The chemical problem at this site is to cover greasy side chains while satisfying the acids and hydroxyls mixed in among them, on a surface that is part helix and part loop. The target is a Cellvibrionaceae protein containing a methylated-DNA-[protein]-cysteine S-methyltransferase DNA binding domain, and the binder is a 126-residue nanobody. Every gain or loss described here, like every structure, comes from computation and not from measurement.

Target sequence: MINSHPHSHKKSEPPTEPISKEEALYLALSKIPKGKVITYGDLATLAGRPGAARWAGTMLKRLPKDTTLPWHRVINSHGTLSLREYTHRIELQRARLQEEGILFKGDKIPLSIYRW

Starting nanobody: QVQLVESGGGLVQAGGSLRLSCAVSGRTVIIEVVGWFRQAPGKEREFVAGINFIGDSTYVADSAKGRFTISRDNAKNSVYLQMDSLKPEDTALYYCAAQRIKGYSGYPDPSDYDYWGQGTQVTVSS

This is the structural model for those sequences.
């Protein structure tokens, strides 16, 4: 059935507002379960931008300090917390993942067990 | 567009209880926070309680702590304010409000809320 009235009654067609690429990433990030991890490439794909792992990483860096989003559950494709991330933030990320039940093998998270 | 519809207000005796509901509709944005505010005649609007859907956390203002509980029902897209041990000073117009997802909760600041309901009156008689 084709709608021949583009201004159908106001009550029957609420206005829609497109989700931004930032909101899509935030939504994807919010869905990662406690005790699981994904890669930056996985996050980009879930946010509708396959291949945009660097963009996903940039967006995570822009999160407010008091964010409630689980940025700590995103890691690199080697299962590590990236060498560039050996800062205070890296220690916090490790601690949160350990609190969630993730068992590191040295510096690596076994992706076969914990990848969502 | 996001719409918020409050219900459950009314007249209640001091010591009684009410449950307010905020039905959240509209489809295109992700709501991170729903908060309840109230405004009594001649007073400024004040934050009562809030819930963050992402972190599954809540915050209740000191004036309501221990008496009011905020909760949600995702299946009904609704947020509830359970109000127990009501006092005459709880009499006010109660508003629900919502924040789009932005990665943090600015619970008490009205300027952080993007959408507001029309309000529901709560009157507590002594």
């Amino acid at each position: 059935m084709i709608n021949s009235h583009p201004h159908s009654h106001k009550k029957s067609e609420p206005p829609t507002e497109p989700i931004s690429k930032e909101e899509a990433l935030y939504l994807a990030l919010s869905k990662i379960p406690k005790g699981k991890v994904i890669t930056y490439g996985d996050l980009a794909t879930l946010a509708g931008r396959p291949g945009a792992a660097r963009w996903a990483g940039t967006m995570l860096k822009r999160l407010p300090k008091d964010t409630t989003l689980p940025w700590h559950r995103v890691i690199n494709s080697h299962g590590t917390l990236s060498l560039r991330e050996y800062t205070h933030r890296i220690e916090l990320q490790r601690a949160r993942l350990q609190e969630e039940g993730i068992l590191f093998k040295g510096d690596k998270i076994p992706l076969s067990i914990y990848r969502w | 567009q996001v719409q918020l519809v409050e219900s459950g207000g009314g007249l209640v005796q001091a010591g009684g209880s009410l449950r307010l509901s905020c039905a959240v509709s509209g489809r295109t944005v992700i709501i991170e926070v729903v908060g309840w505010f109230r405004q009594a005649p001649g007073k400024e609007r004040e934050f009562v309680a809030g819930i963050n859907f992402i972190g599954d956390s809540t915050y209740v203002a000191d004036s309501a702590k221990g008496r009011f509980t905020i909760s949600r029902d995702n299946a009904k897209n609704s947020v509830y304010l359970q109000m127990d041990s009501l006092k005459p000073e709880d009499t006010a117009l109660y508003y629900c409000a919502a924040q789009r997802i932005k990665g943090y909760s600015g619970y008490p600041d009205p300027s952080d809320y993007d959408y507001w309901g029309q309000g529901t009156q709560v009157t507590v008689s002594s």

Numbering runs sequentially along each chain and follows no antibody scheme. All substitutions are in the binder, and each trial modifies the parent, meaning the best design so far. The first parent is the starting nanobody, which cannot be placed reliably on the target.

## Trial 1: I54->G

I54->G removes a branched hydrophobic side chain from CDR2, where no contacts can yet be assigned. The result is a predicted loss, and the parent stays. The variant's placement is also uncertain, so contacts offer no explanation, though glycine may loosen the loop or remove useful nonpolar surface.

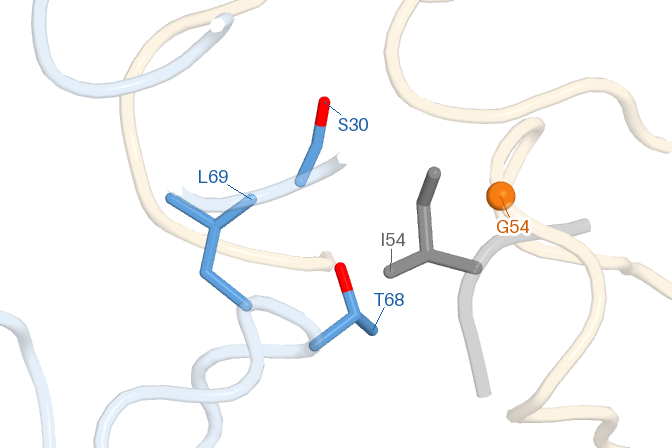
I54->G near target S30, T68 and L69, with the old side chain in gray, the new residue in orange and target residues in blue. Dashes in these pictures mark polar contacts in a single prediction; only those that persist from model to model count as bonds in the text.

## Trial 2: I54->L + R100->M + I101->A

This trial reshapes I54 in CDR2 and, in CDR3, removes the charge of R100 and shortens I101. None has an established partner. Together the substitutions bring a predicted loss and are dropped. There is still no dependable pose, and their effects cannot be separated.

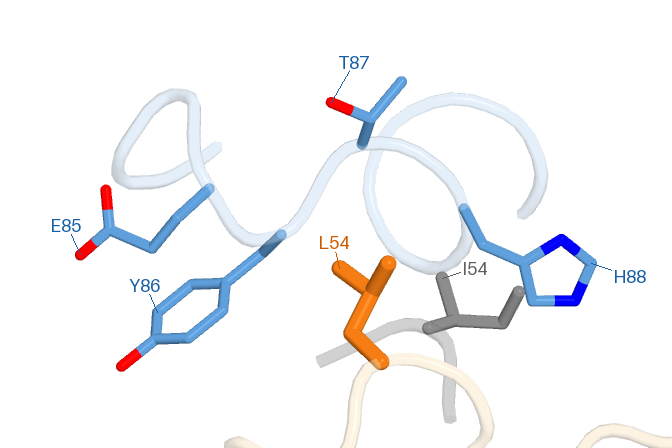
I54->L with target E85, Y86, T87 and H88, the old binder overlaid on the new pose.

## Trial 3: G103->N

G103->N adds an amide side chain to a CDR3 glycine whose contacts are undefined. A predicted loss follows, leaving the parent unchanged. The variant does not settle on the target either. One possibility is that this position needs glycine's small size or backbone freedom.

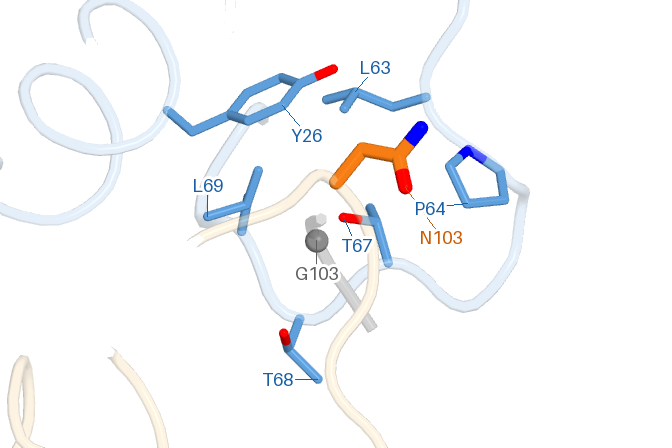
G103->N beside target Y26, L63, P64 and T67.

## Trial 4: R27->S

In CDR1, R27->S exchanges a long cation with no assignable partner for a small hydroxyl side chain. The predicted gain is large, and this variant becomes the parent.

The nanobody now has a defined pose, with its S27 at the fringe of target T16 and E17. Arginine might seem the natural neighbor for a glutamate, but charge pairing also requires suitable geometry. Since serine makes so little contact, the benefit probably comes from removing arginine's bulk or charge.

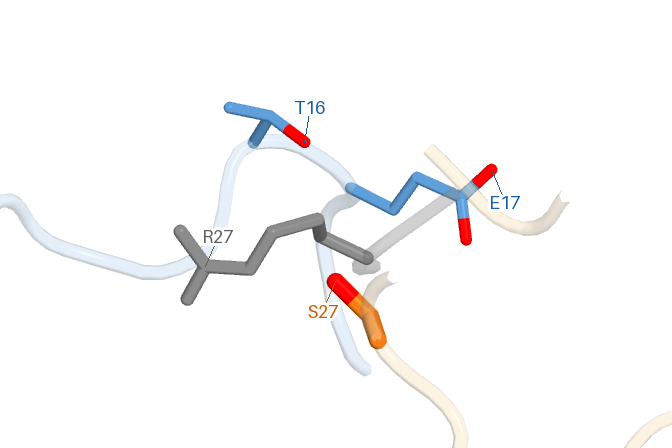
R27->S next to target T16 and E17.

## Trial 5: S27->G + E32->Y + I54->L

In CDR1, S27 grazes target T16 and E17, and E32 hydrogen-bonds to target T68. In CDR2, I54 rests against target S30 and L69. Replacing all three gives a large predicted loss, so the parent is kept. The pose becomes unreliable. Added flexibility at 27, aromatic bulk at 32 or altered branching at 54 could each be responsible.

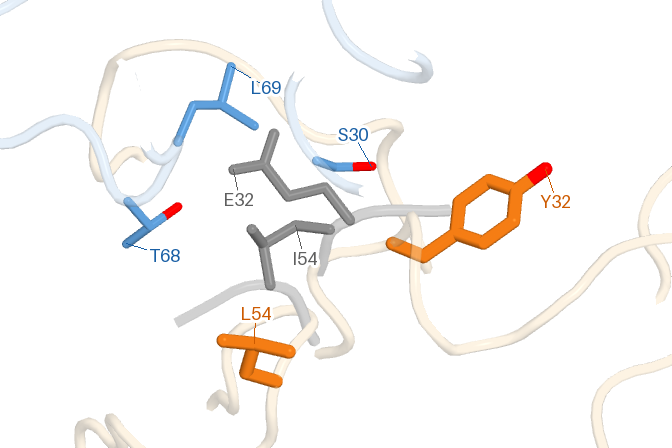
I54->L + E32->Y near target S30, T68 and L69, overlaid on the parent's pose.

## Trial 6: I54->G + G103->L + Y104->N

These substitutions involve I54, which contacts target S30 and L69, and two CDR3 residues: G103, whose backbone hydrogen-bonds to target T67, and Y104, which lies against target P64. The set is discarded after a large predicted loss. No trustworthy placement remains. Changes at 54 and 103 were each unfavorable alone in the starting design, making them plausible causes here.

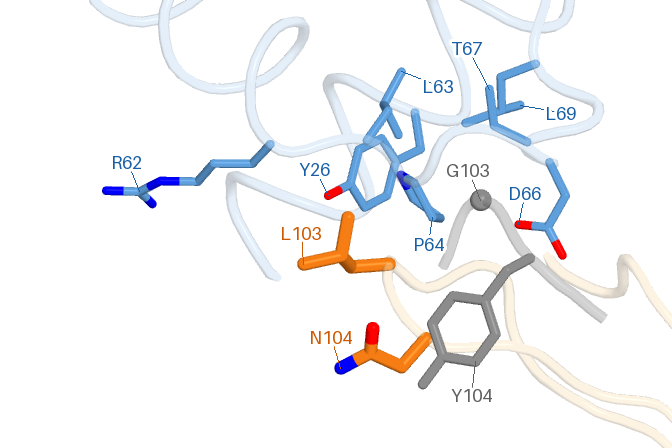
G103->L + Y104->N on the parent's pose, among target Y26, L63, P64 and T67.

## Trial 7: N52->D

N52 in CDR2 sits against target T68 and hydrogen-bonds to it. N52->D keeps its shape but turns the amide into a carboxylate. This produces a predicted loss, and asparagine stays.

D52 only brushes target T68, and binder I54 loses its packing against target L69. Aspartate's side chain cannot donate a hydrogen bond and is costlier to remove from water, either of which may unsettle CDR2.

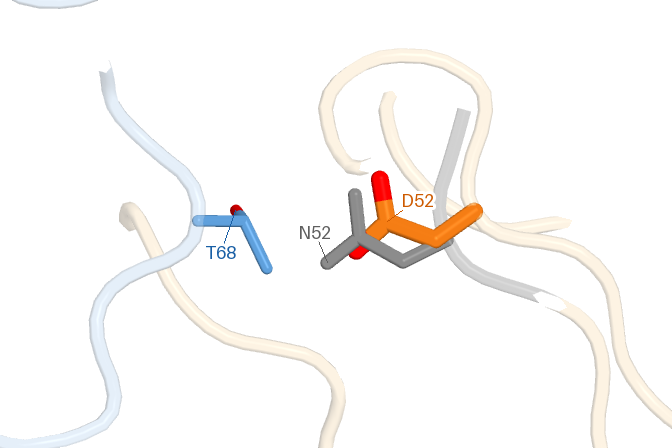
N52->D beside target T68.

## Trial 8: N52->Y

N52->Y puts an aromatic ring in place of the same amide that bonds to target T68. Here the predicted loss is large, and the parent stands. Y52 still presses against the threonine but forms no hydrogen bond, while binder Y115 in CDR3 stops packing against target E17. The larger ring may shift the nanobody enough to disturb another part of the interface.

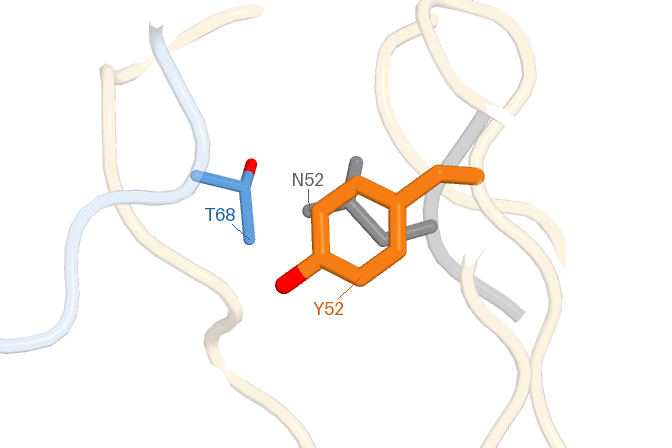
N52->Y beside target T68.

## Trial 9: G55->E + G103->S

Two glycines acquire side chains: G55 in CDR2, in marginal contact with target T68, and G103, bonded through its backbone to target T67. A large predicted loss rules the pair out. The variant has no well-defined pose. Even serine may be too much at 103, although the glutamate at 55 could also contribute.

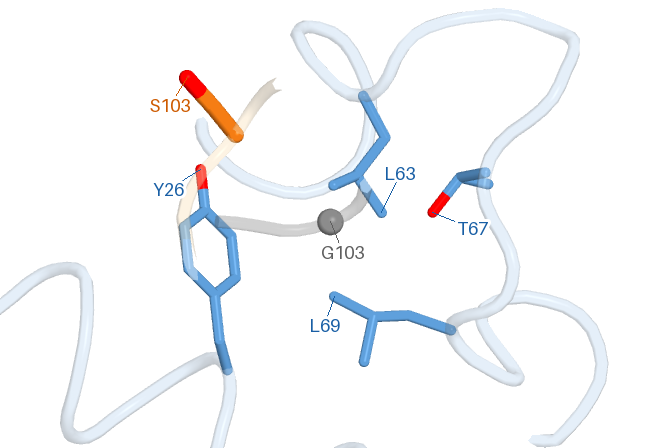
G103->S on the parent's pose, with target Y26, L63, T67 and L69.

## Trial 10: E32->T + I54->W + S57->K

This trial shortens E32, a hydrogen-bond partner of target T68, and enlarges I54 beside target S30 and L69. It also adds a positive charge at S57, a CDR2 residue that skims target T68. The outcome is a large predicted loss, and nothing carries forward. Placement is too uncertain to give new contacts. Crowding by tryptophan is plausible but not isolated.

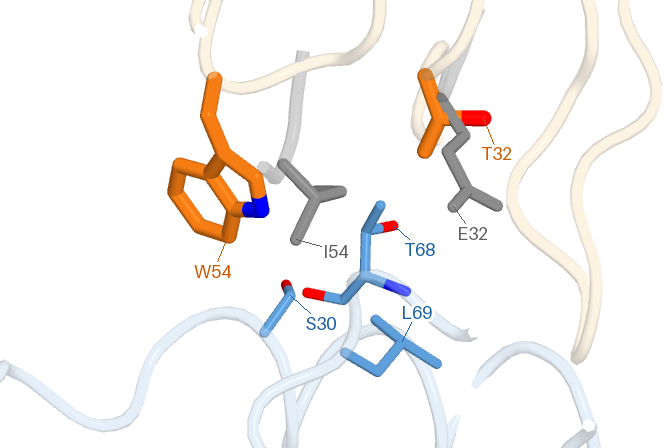
I54->W + E32->T superimposed on the parent's pose, near target S30, T68 and L69.

## Trial 11: I54->Q + G103->Q

Glutamine replaces both I54, which leans on target S30 and L69, and G103, the backbone partner of target T67. With a large predicted loss, the variant is set aside. It lacks a reliable binding arrangement, perhaps because a polar amide suits the target's leucine poorly, or because CDR3 cannot accommodate a long side chain at 103.

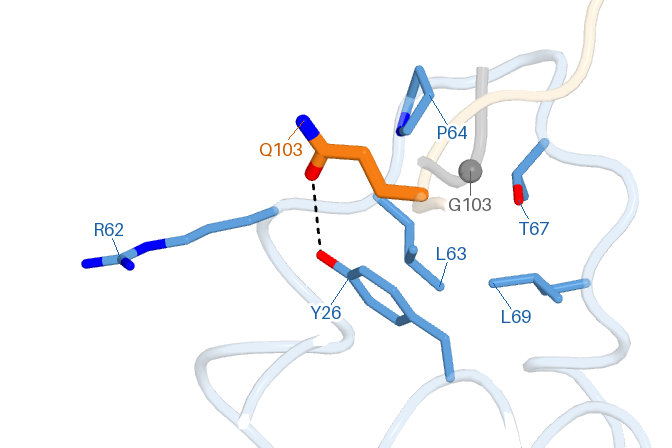
G103->Q among target Y26, R62, L63, P64, T67 and L69.

## Trial 12: I54->L + K102->I + Y115->L

Besides altering I54 at target S30 and L69, this trial makes two CDR3 residues aliphatic. K102 lightly contacts target Y26, while Y115 both lies against target E17 and hydrogen-bonds to it. The prediction is a large loss, so the parent remains. The pose is again unresolved. Leucine cannot reproduce tyrosine's hydrogen bond, which may matter, but I54->L has also appeared in other unfavorable combinations.

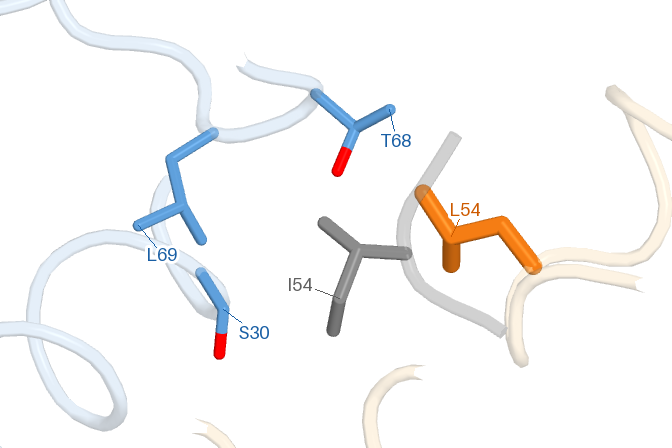
I54->L overlaid on the parent's pose, with target S30, T68 and L69.

## Trial 13: N52->P

N52->P trades the amide that engages target T68 for a ring that constrains the backbone. It incurs a large predicted loss and is not retained. P52 has no persistent target contact, and binder I54 no longer packs against target L69. Aspartate, tyrosine and proline all forfeit the hydrogen bond, suggesting that a small neutral amide helps anchor CDR2.

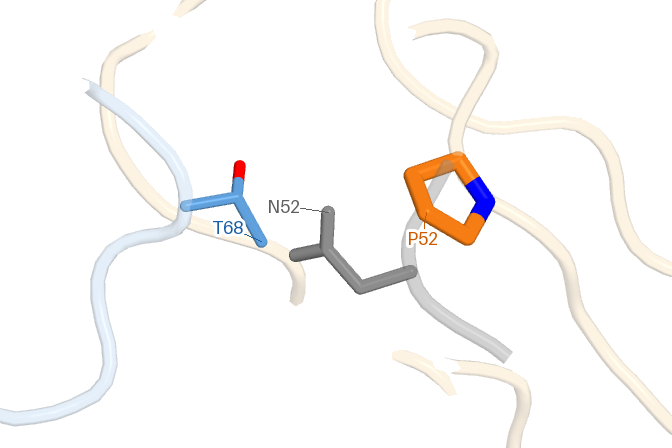
N52->P beside target T68.

## Trial 14: I54->Y + G103->S + Y115->F

I54, against target S30 and L69, becomes aromatic. G103, bonded to target T67, receives a small side chain, and Y115, bonded to target E17, gives up its hydroxyl. The combination yields a large predicted loss, and the parent holds. Without a credible pose the cause stays open, since all three contact regions are altered at once.

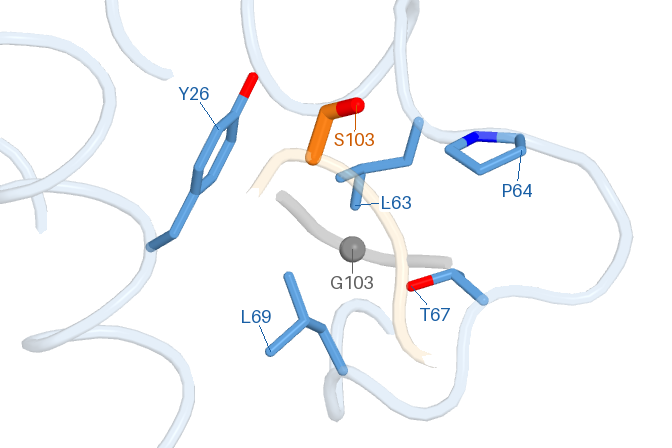
G103->S with target Y26, L63, P64, T67 and L69.

## Trial 15: V29->F + G55->D

V29 in CDR1 only just reaches target L27, as G55 in CDR2 does target T68. Enlarging both gives a predicted gain, and the pair enters the parent.

F29 spreads across target E17, I19 and L27, and D55 fits against target T68. Binder S27 now packs against and hydrogen-bonds to target E17, and binder I30 meets target E23, although binder Y115 gives up its packing with target E17. Filling space at loosely contacting positions probably helps, but neither substitution can take the credit alone.

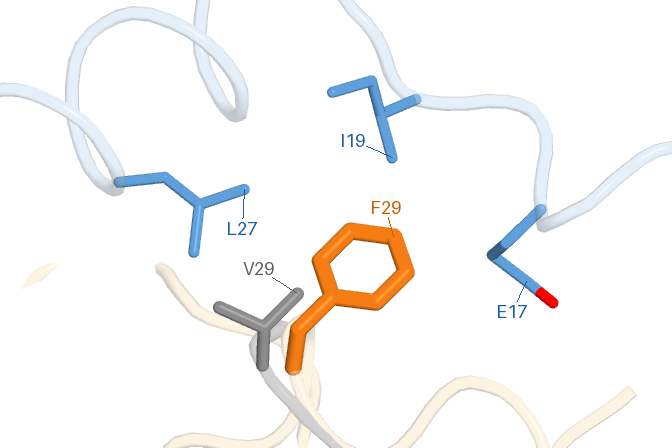
V29->F with target E17, I19 and L27.

## Trial 16: E32->L + V34->M + Y104->G

In CDR1, E32 hydrogen-bonds to target T68 and V34 has no lasting target contact. In CDR3, Y104 rests on target P64. Changing all three brings a predicted gain, making this the new parent.

L32 and G104 make only glancing contact with target T68 and P64, respectively, and M34 stays off the interface. Relative to the previous parent, binder N52 gains a hydrogen bond to target T68, while binder G103 loses backbone hydrogen bonding to that residue. These contacts do not readily explain the gain. A lower cost of burying charge, or better loop packing, might contribute.

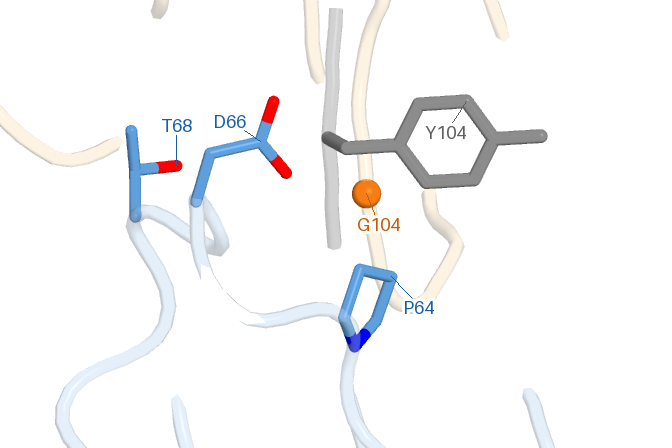
Y104->G near target P64, D66 and T68.

## Trial 17: I30->Y + L32->E

In CDR1, I30, now nestled against target I19, becomes tyrosine, and L32, at the edge of target T68, reverts to glutamate. A large predicted loss results, and both substitutions are rejected.

Y30 hydrogen-bonds to target E17 and contacts target L27, but binder S27 loses its hydrogen bond and packing with target E17, and binder F29 loses its packing there too. E32 does not recover its bond to target T68. The tyrosine may displace more useful contacts than it creates, though the restored charge could share the blame.

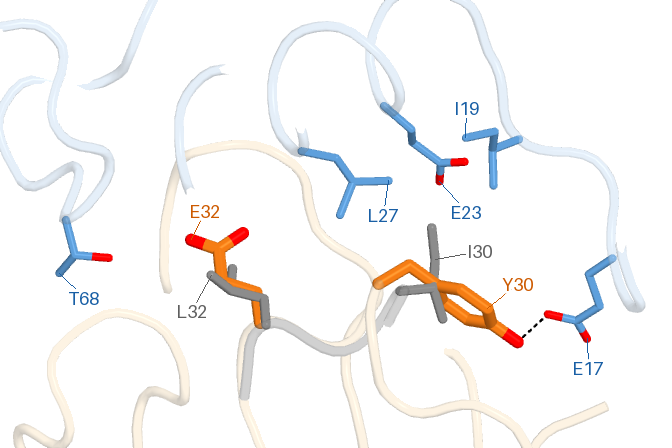
I30->Y + L32->E with target E17, I19, E23, L27 and T68.

## The resulting design

The best design is the parent from trial 16, carrying R27->S + V29->F + E32->L + V34->M + G55->D + Y104->G. It shows a large predicted gain over the start and has a confidently modelled interface.

Final sequence: QVQLVESGGGLVQAGGSLRLSCAVSGSTFIILVMGWFRQAPGKEREFVAGINFIDDSTYVADSAKGRFTISRDNAKNSVYLQMDSLKPEDTALYYCAAQRIKGGSGYPDPSDYDYWGQGTQVTVSS

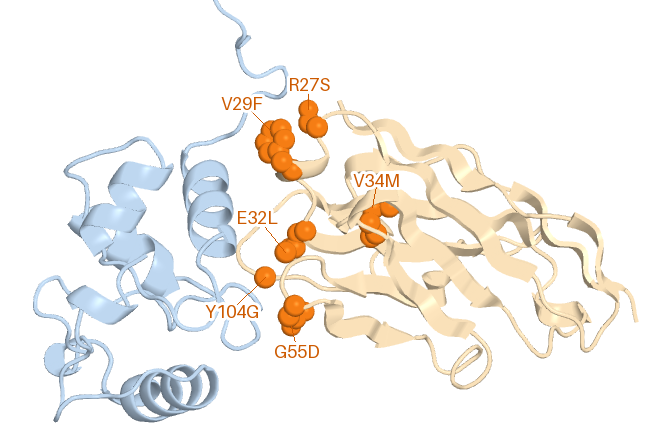
The whole final complex, with the target in pale blue, the binder in pale orange and side chains that differ from the start as orange spheres.

## What the target favors

Around the target's acidic residues, the predictions favor hydrogen-bond donors and a well-placed cation. Binder R100 forms salt bridges with target E17 and E23 and hydrogen-bonds to the backbone of target P18. Binder S27, Y115 and the backbone of framework Q1 also bond to target E17. Next to these, nonpolar side chains supply the packing: binder F29 against target E17 and L27, binder I30 against target I19, and binder I101 against target E23, Y26 and L27. Of all these, only position 27 is tested alone, and serine is strongly preferred there to arginine.

Along the target's T67 to L69 loop, the predictions favor compact residues. Binder N52 offers a neutral amide to target T68 with D55 alongside, I54 covers target T68 and L69, and G103 bonds through its backbone to target T67. Every trial that replaces binder N52, I54 or G103 gives a predicted loss, although most changes at 54 and 103 come in combinations. The predictions therefore favor keeping an amide, a branched aliphatic side chain and a glycine at these positions, and avoiding added bulk that displaces the contacts around target E17.